The target is a helix-turn-helix regulatory protein of the LysR family from Stella, possibly a single domain of it. The binder is a nanobody.

Target sequence: MPSDEDAIRQQLRQRNLEAFRIVCETGSVTRAAERLKLSQPAVSQLIARIERSFGLRLFDRGLGRRLEATPAARALYLDVCRTLDAMARLEAAAVSLAKTRPAVKAGYGSDLSFYGD

Starting nanobody: QVQLVESGGGLVQAGDSLRLACAASGISVRLYPMGWFRQAPGKEREYIARILTGGGKTYYADSVKGRYTISRDNAKNTAYLQMNSLKPEDTANYYCAASKVLEPGSSESEYDYWGQGTQVTVSS

Folding the sequences together gives this model.
């Protein structure tokens, strides 16, 4: 059986974090499914797996149709947003560096042999 | 049990300032987006302002932008609406609201918990 920390780590994938964020933001599995281009059952299963793996209750049905994030989910939401923002910044930085690198065929720029070919 | 209680309303003169408070219990203003709405007699409830969790981004209706400031005090579990340069058109019952979702917009249907309101009357 994986440790509690291993089970949590397995759910820290970008798609899982995005589903969690959108459900927090909208109270809606349907809207999360639309934004992620997944089925509603897929998003529901993702959320249920995250809850099981974290050992936390993250959403309540409450009254009406909208899900209410629990205090634990609201606290995690802040960390999840920072994590996703950092991933986006990393992607943007890598794209920018790739655009500004001199082309190897053009004879400019860095020699990538640093990594031992 | 969630309860929101507005206070600070009253009768003031045009040009005056007034600060409304919304004391929350049953939820944390740190963890729930908070909003202010108002309703003049015979009119629909109008969105005024909201403050999100985390960094505390604020948004305002065009009718009050530059004159009103929404804020919160996490230690007192209270949200505030500072209203400056009041006009007779600002006369209304002011309601505090909180949302179950973390990115509510300006529609009252996106807010789930409501106070009873506090009356603000601005005489000319």
């Amino acid at each position: 059986m994986p440790s509690d920390e291993d089970a949590i780590r397995q759910q820290l994938r970008q798609r899982n974090l995005e589903a969690f964020r959108i459900v927090c933001e909208t109270g809606s599995v349907t809207r999360a499914a639309e934004r992620l281009k997944l089925s509603q059952p897929a998003v529901s299963q993702l959320i249920a797996r995250i809850e099981r793996s974290f050992g936390l209750r993250l959403f309540d049905r409450g009254l009406g149709r909208r899900l209410e994030a629990t205090p634990a989910a609201r606290a995690l939401y802040l960390d999840v947003c920072r994590t996703l923002d950092a991933m986006a910044r990393l992607e943007a930085a890598a794209v920018s560096l790739a655009k500004t690198r001199p082309a190897v065929k053009a004879g400019y720029g860095s020699d990538l042999s640093f990594y031992g070919d | 049990q969630v309860q929101l209680v507005e206070s600070g309303g009253g009768l003031v003169q045009a040009g005056d300032s007034l600060r409304l408070a919304c004391a929350a219990s049953g939820i944390s203003v740190r963890l729930y987006p908070m909003g202010w709405f108002r309703q003049a007699p015979g009119k629909e409830r109008e969105y005024i302002a909201r403050i999100l969790t985390g960094g505390g981004k604020t948004y305002y209706a065009d009718s009050v932008k530059g004159r009103y400031t929404i804020s919160r005090d996490n230690a007192k579990n209270t949200a505030y609406l500072q209203m400056n340069s009041l006009k007779p058109e600002d006369t209304a019952n002011y309601y505090c609201a909180a949302s179950k979702v973390l990115e509510p917009g300006s529609s009252e249907s996106e807010y789930d918990y409501w106070g009873q309101g506090t009356q603000v009357t601005v005489s000319s």

The target's site combines helical residues (Cys24 to Thr26, Arg74, Ala75, Tyr77, Leu78 and Cys81) with loop residues (Gly27, Leu63 and Arg66 to Ala69). Numbering runs sequentially along each chain rather than by an antibody scheme. All structures and outcomes here are computed, not measured.

## Variant 1: L31F

Leu31, in CDR1, lies against the target's Pro71 and Arg74, and its backbone hydrogen-bonds to Arg74. The L31F variant is predicted to bind about as well as the starting design, which remains the running best. Phenylalanine keeps the Arg74 contacts and trades Pro71 for Ala75, apparently an even exchange.

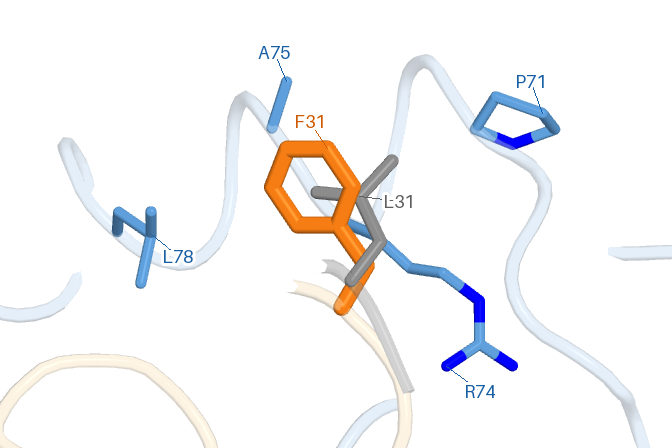
L31F near Pro71, Arg74 and Ala75, with the old side chain gray, the new one orange and target residues blue. These views use one predicted model apiece and draw its polar contacts as dashes; only those that persist from model to model count as bonds in the text.

## Variant 2: Y32F and E110Y

Tyr32, in CDR1, hydrogen-bonds to target Glu68 and rests on Arg74, while the backbone of CDR3's Glu110 bonds to target Arg66. Together the mutations hurt predicted binding. No reliable pose emerges. Losing the tyrosine hydroxyl may matter, but the pair does not separate the causes.

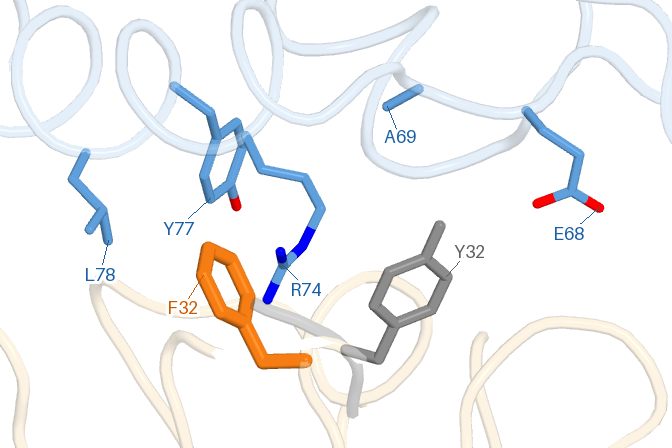
Y32F beside target Glu68 and Arg74.

## Variant 3: K100P and V101G

In CDR3, Lys100 touches target Glu68 and makes a backbone hydrogen bond to Arg74, and its neighbour Val101 sits against target Glu25, Thr26 and Arg66. The computed verdict is a loss. The new contacts are uncertain, but proline followed by glycine probably removes packing and reshapes the loop.

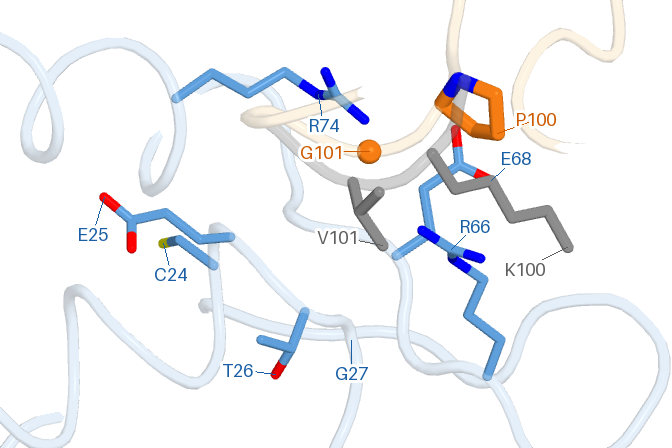
K100P and V101G among target Glu25, Thr26, Arg66 and Glu68.

## Variant 4: L102R

Leu102, in CDR3, nestles against target Cys24, Arg74 and Tyr77, with a main-chain hydrogen bond to Cys24. The arginine variant is predicted to be a far worse binder than the running best. It cannot be placed with confidence. Plausibly, a long, charged side chain fits poorly in a spot suited to nonpolar packing, especially beside Arg74.

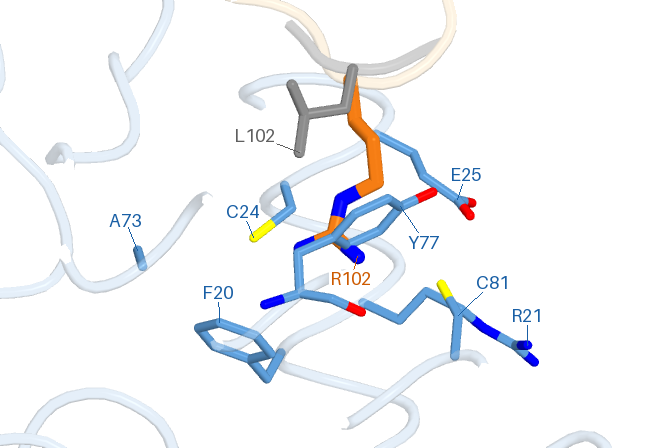
L102R, laid onto the earlier pose, near target Cys24, Glu25 and Tyr77.

## Variant 5: Y32Q

This time Tyr32, the partner of target Glu68 and Arg74, changes alone. The mutation hurts modelled binding and leaves the pose uncertain. Glutamine can form hydrogen bonds, so the missing feature may be the ring's reach or its flat face against Arg74.

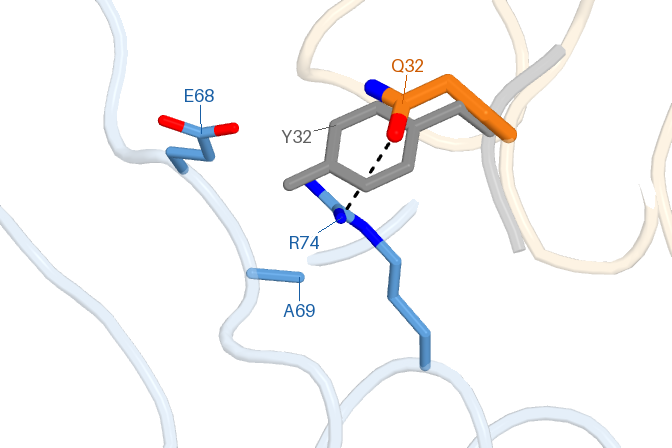
Y32Q beside target Glu68, Ala69 and Arg74.

## Variant 6: L102W and Y113F

Leu102 fills the space by target Cys24, Arg74 and Tyr77, and CDR3's Tyr113 hydrogen-bonds to target Glu68. The predicted result is a large loss. With no dependable pose, crowding by tryptophan is only a likely explanation, and the missing hydroxyl could contribute.

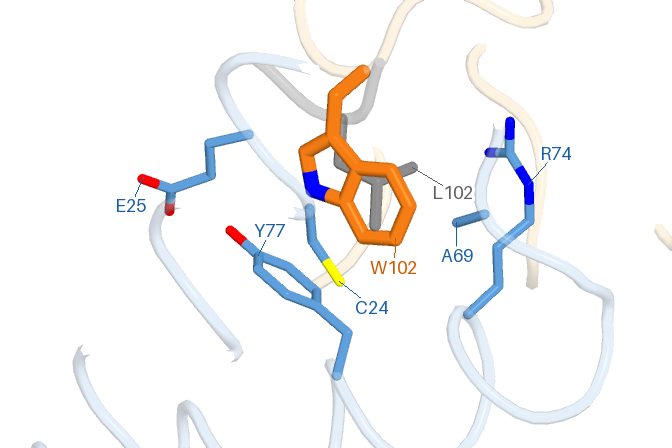
L102W among target Cys24, Arg74 and Tyr77.

## Variant 7: L31P and P33D

In CDR1, Leu31 contacts target Pro71 and Arg74, whereas the nanobody's Pro33 only grazes Arg74. This variant is expected to bind far worse than the running best. Its placement is unresolved, but adding one proline and removing another could distort the backbone that presents Tyr32.

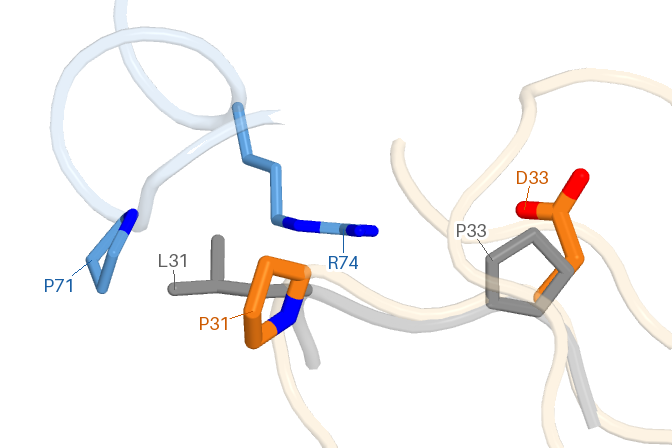
L31P and P33D, laid onto the earlier pose, near target Pro71 and Arg74.

## Variant 8: Y32M

Methionine offers a flexible, nonpolar replacement where Tyr32 meets target Glu68 and Arg74. It weakens predicted binding, again without a trustworthy pose. Taken with glutamine, this suggests that the position benefits from having both a ring and a polar tip.

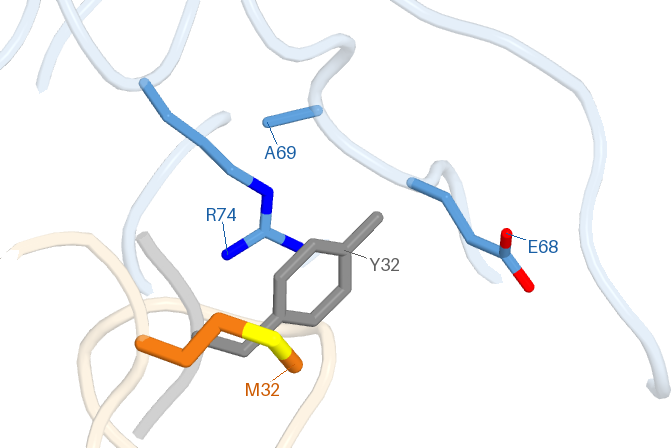
Y32M beside target Glu68, Ala69 and Arg74.

## Variant 9: E103N and S109D

Glu103, in CDR3, touches target Glu25 and shares a main-chain hydrogen bond with it, bringing like charges close. Further along the loop, Ser109 makes a backbone bond to target Arg66. The computed verdict is a gain, and this variant becomes the running best.

Asn103 keeps the packing and the hydrogen bond without the charge, which probably relieves repulsion. Asp109 keeps its backbone bond and may also be attracted to Arg66. Either mutation, or both, could be responsible.

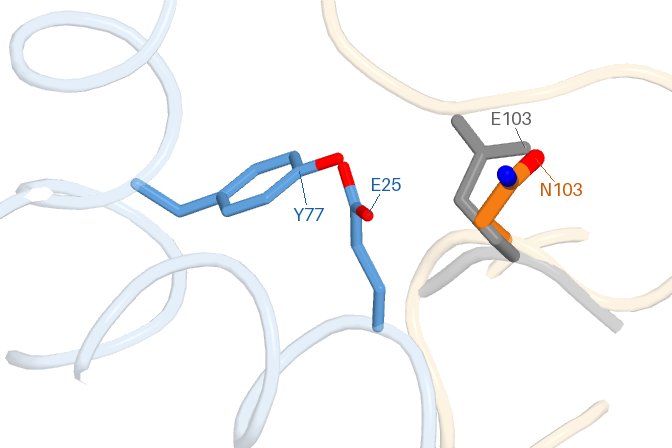
E103N beside target Glu25 and Tyr77.

## Variant 10: P33L

Pro33 makes only glancing contact with target Arg74. The leucine variant is predicted to bind worse than the running best. Leu33 finds no lasting partner, although the nanobody's Glu110 picks up a backbone bond to target Arg66. The contacts do not explain the loss; proline may help hold CDR1 in shape.

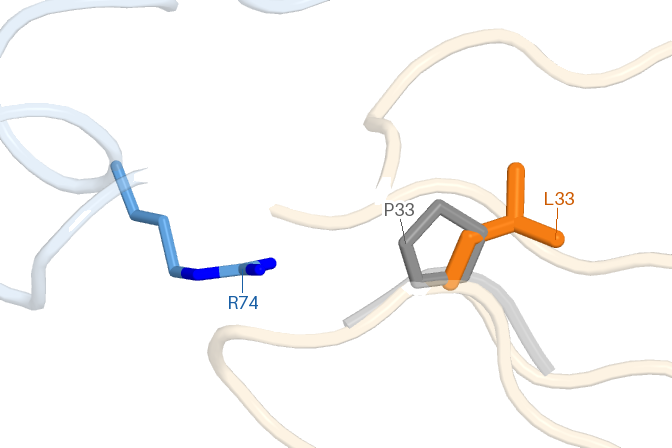
P33L near target Arg74.

## Variant 11: V101L

Val101 lies against target Glu25, Thr26 and Arg66. Lengthening it to leucine neither helps nor hurts predicted binding, so valine stays.

Leu101 keeps Thr26 and Arg66, while the Glu25 contact passes to the nanobody's Leu102. Lys100 gains a salt bridge to target Glu68, but the nanobody's Tyr32, Asp109 and Tyr113 lose their hydrogen bonds to the target. These changes seem to cancel.

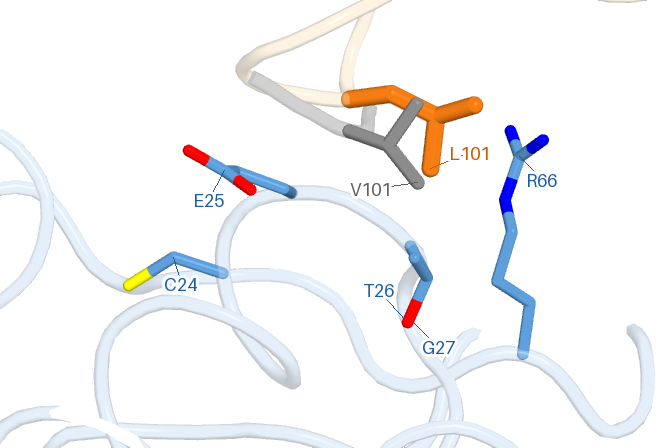
V101L among target Glu25, Thr26 and Arg66.

## Variant 12: V101I and D112N

Here isoleucine replaces the same valine, and asparagine replaces CDR3's Asp112, which forms a salt bridge with target Arg66. The modelled effect is neutral, and neither mutation is kept.

Ile101 touches only target Thr26, and Asn112 has no stable contact. As with V101L, the nanobody's Tyr32, Asp109 and Tyr113 lose hydrogen bonds while Lys100 gains a salt bridge to target Glu68, which may compensate.

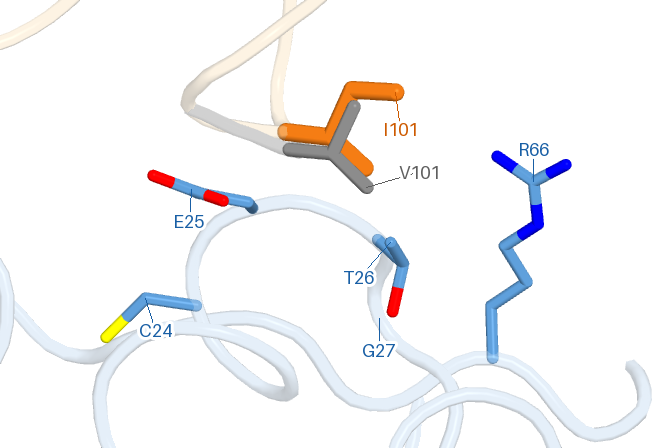
V101I among target Glu25, Thr26 and Arg66.

## Variant 13: G54D and N103E

Gly54, in CDR2, just brushes target Leu78, and Asn103 pairs its backbone with that of target Glu25. The doubly acidic variant is predicted to be a far worse binder than the running best.

Asp54 settles against Leu78, while Glu103 again puts negative charge beside Glu25 and loses the main-chain bond. Repulsion would agree with variant 9, though a carboxylate against leucine could also be costly.

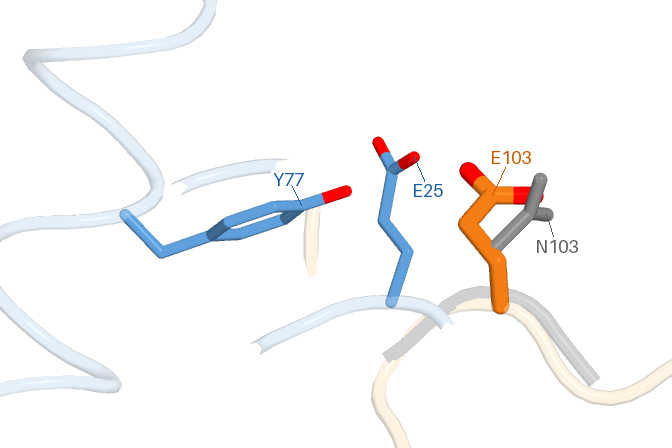
N103E beside target Glu25 and Tyr77.

## Variant 14: G54N

Gly54, at the edge of target Leu78, now changes alone, to an uncharged amide. This helps predicted binding, and the variant becomes the running best.

Asn54 reaches target Cys81, and Lys100 forms its salt bridge with target Glu68. Meanwhile Val101 lets go of target Glu25, and Tyr113 loses its bond to Glu68. The benefit plausibly comes from extending the interface along the helix without adding charge.

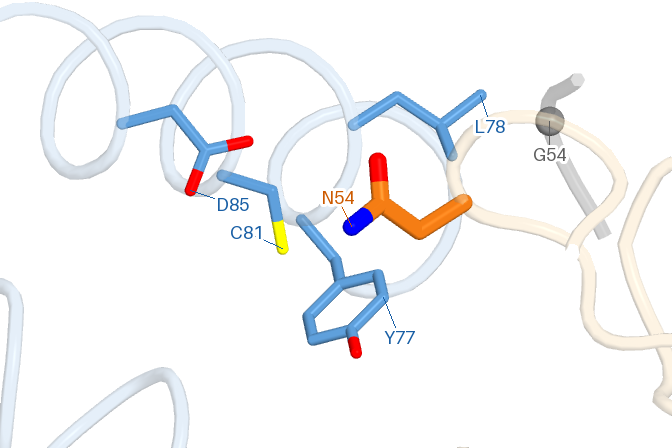
G54N near target Tyr77, Leu78, Cys81 and Asp85.

## Variant 15: L102G and D112E

Leu102 packs among target Cys24, Arg74 and Tyr77, and Asp112 pairs with target Arg66. The computed verdict is a large loss, with no convincing pose. Glutamate preserves the charge at 112, so removal of the leucine side chain is the likelier cause, though it is not tested alone.

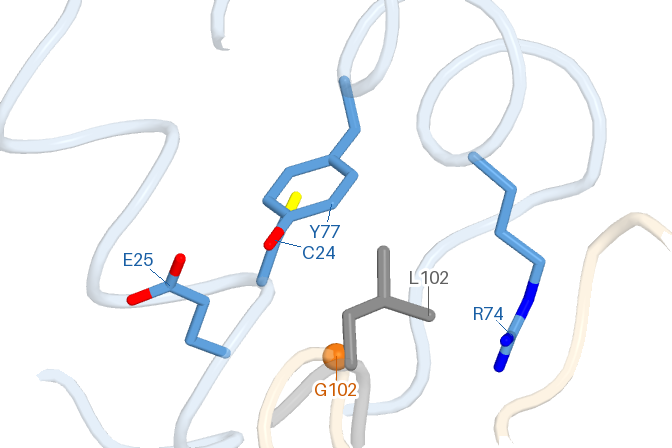
L102G, laid onto the earlier pose, near target Cys24, Arg74 and Tyr77.

## Variant 16: Y111F

Tyr111, in CDR3, scarcely reaches target Arg66. The phenylalanine variant is predicted to match the running best and is not carried forward. Phe111 is equally peripheral, suggesting that the hydroxyl matters little. Elsewhere, Val101 regains target Glu25 and Lys100 loses its salt bridge.

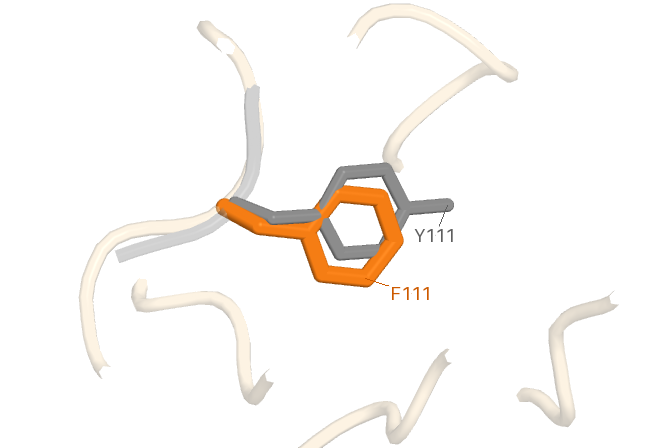
Y111F, with no target residue close enough to be drawn.

## The overall best design

The best design is variant 14, which carries G54N, E103N and S109D. It is predicted to bind far better than the start, with moderate confidence in the modelled interface.

Final nanobody: QVQLVESGGGLVQAGDSLRLACAASGISVRLYPMGWFRQAPGKEREYIARILTNGGKTYYADSVKGRYTISRDNAKNTAYLQMNSLKPEDTANYYCAASKVLNPGSSEDEYDYWGQGTQVTVSS

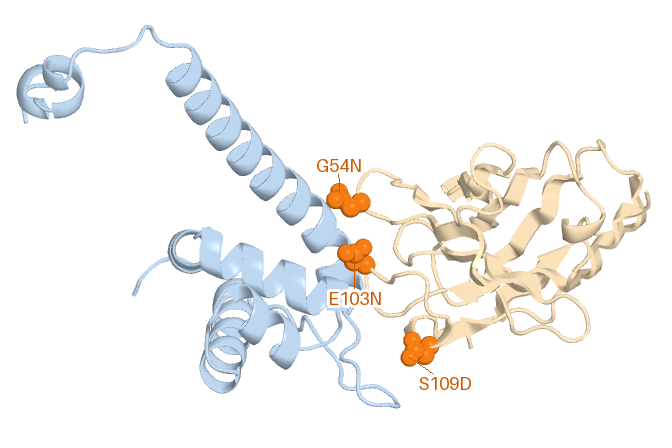
The final complex, with the target pale blue, the nanobody pale orange and side chains that differ from the start as orange spheres.

## What this target wants

The predictions favor a CDR3 whose main chain bonds to target Cys24 and Glu25, with a medium-sized nonpolar leucine at 102 and, probably, an uncharged residue such as asparagine at 103. Position 101 accepts valine, leucine or, alongside D112N, isoleucine. Tyr32 and Lys100 engage the target's Glu68 and Arg74. Asp109 and Asp112 meet target Arg66, although the salt bridge from 112 appears dispensable. In CDR2, asparagine at 54 adds contact with target Cys81.

The predictions argue against replacing Tyr32 or Pro33, putting proline and glycine at 100 and 101, or placing an acid beside target Glu25. Most consistently, every variant that replaces Leu102, whether with a charged, bulky or minimal residue, is predicted to bind far worse.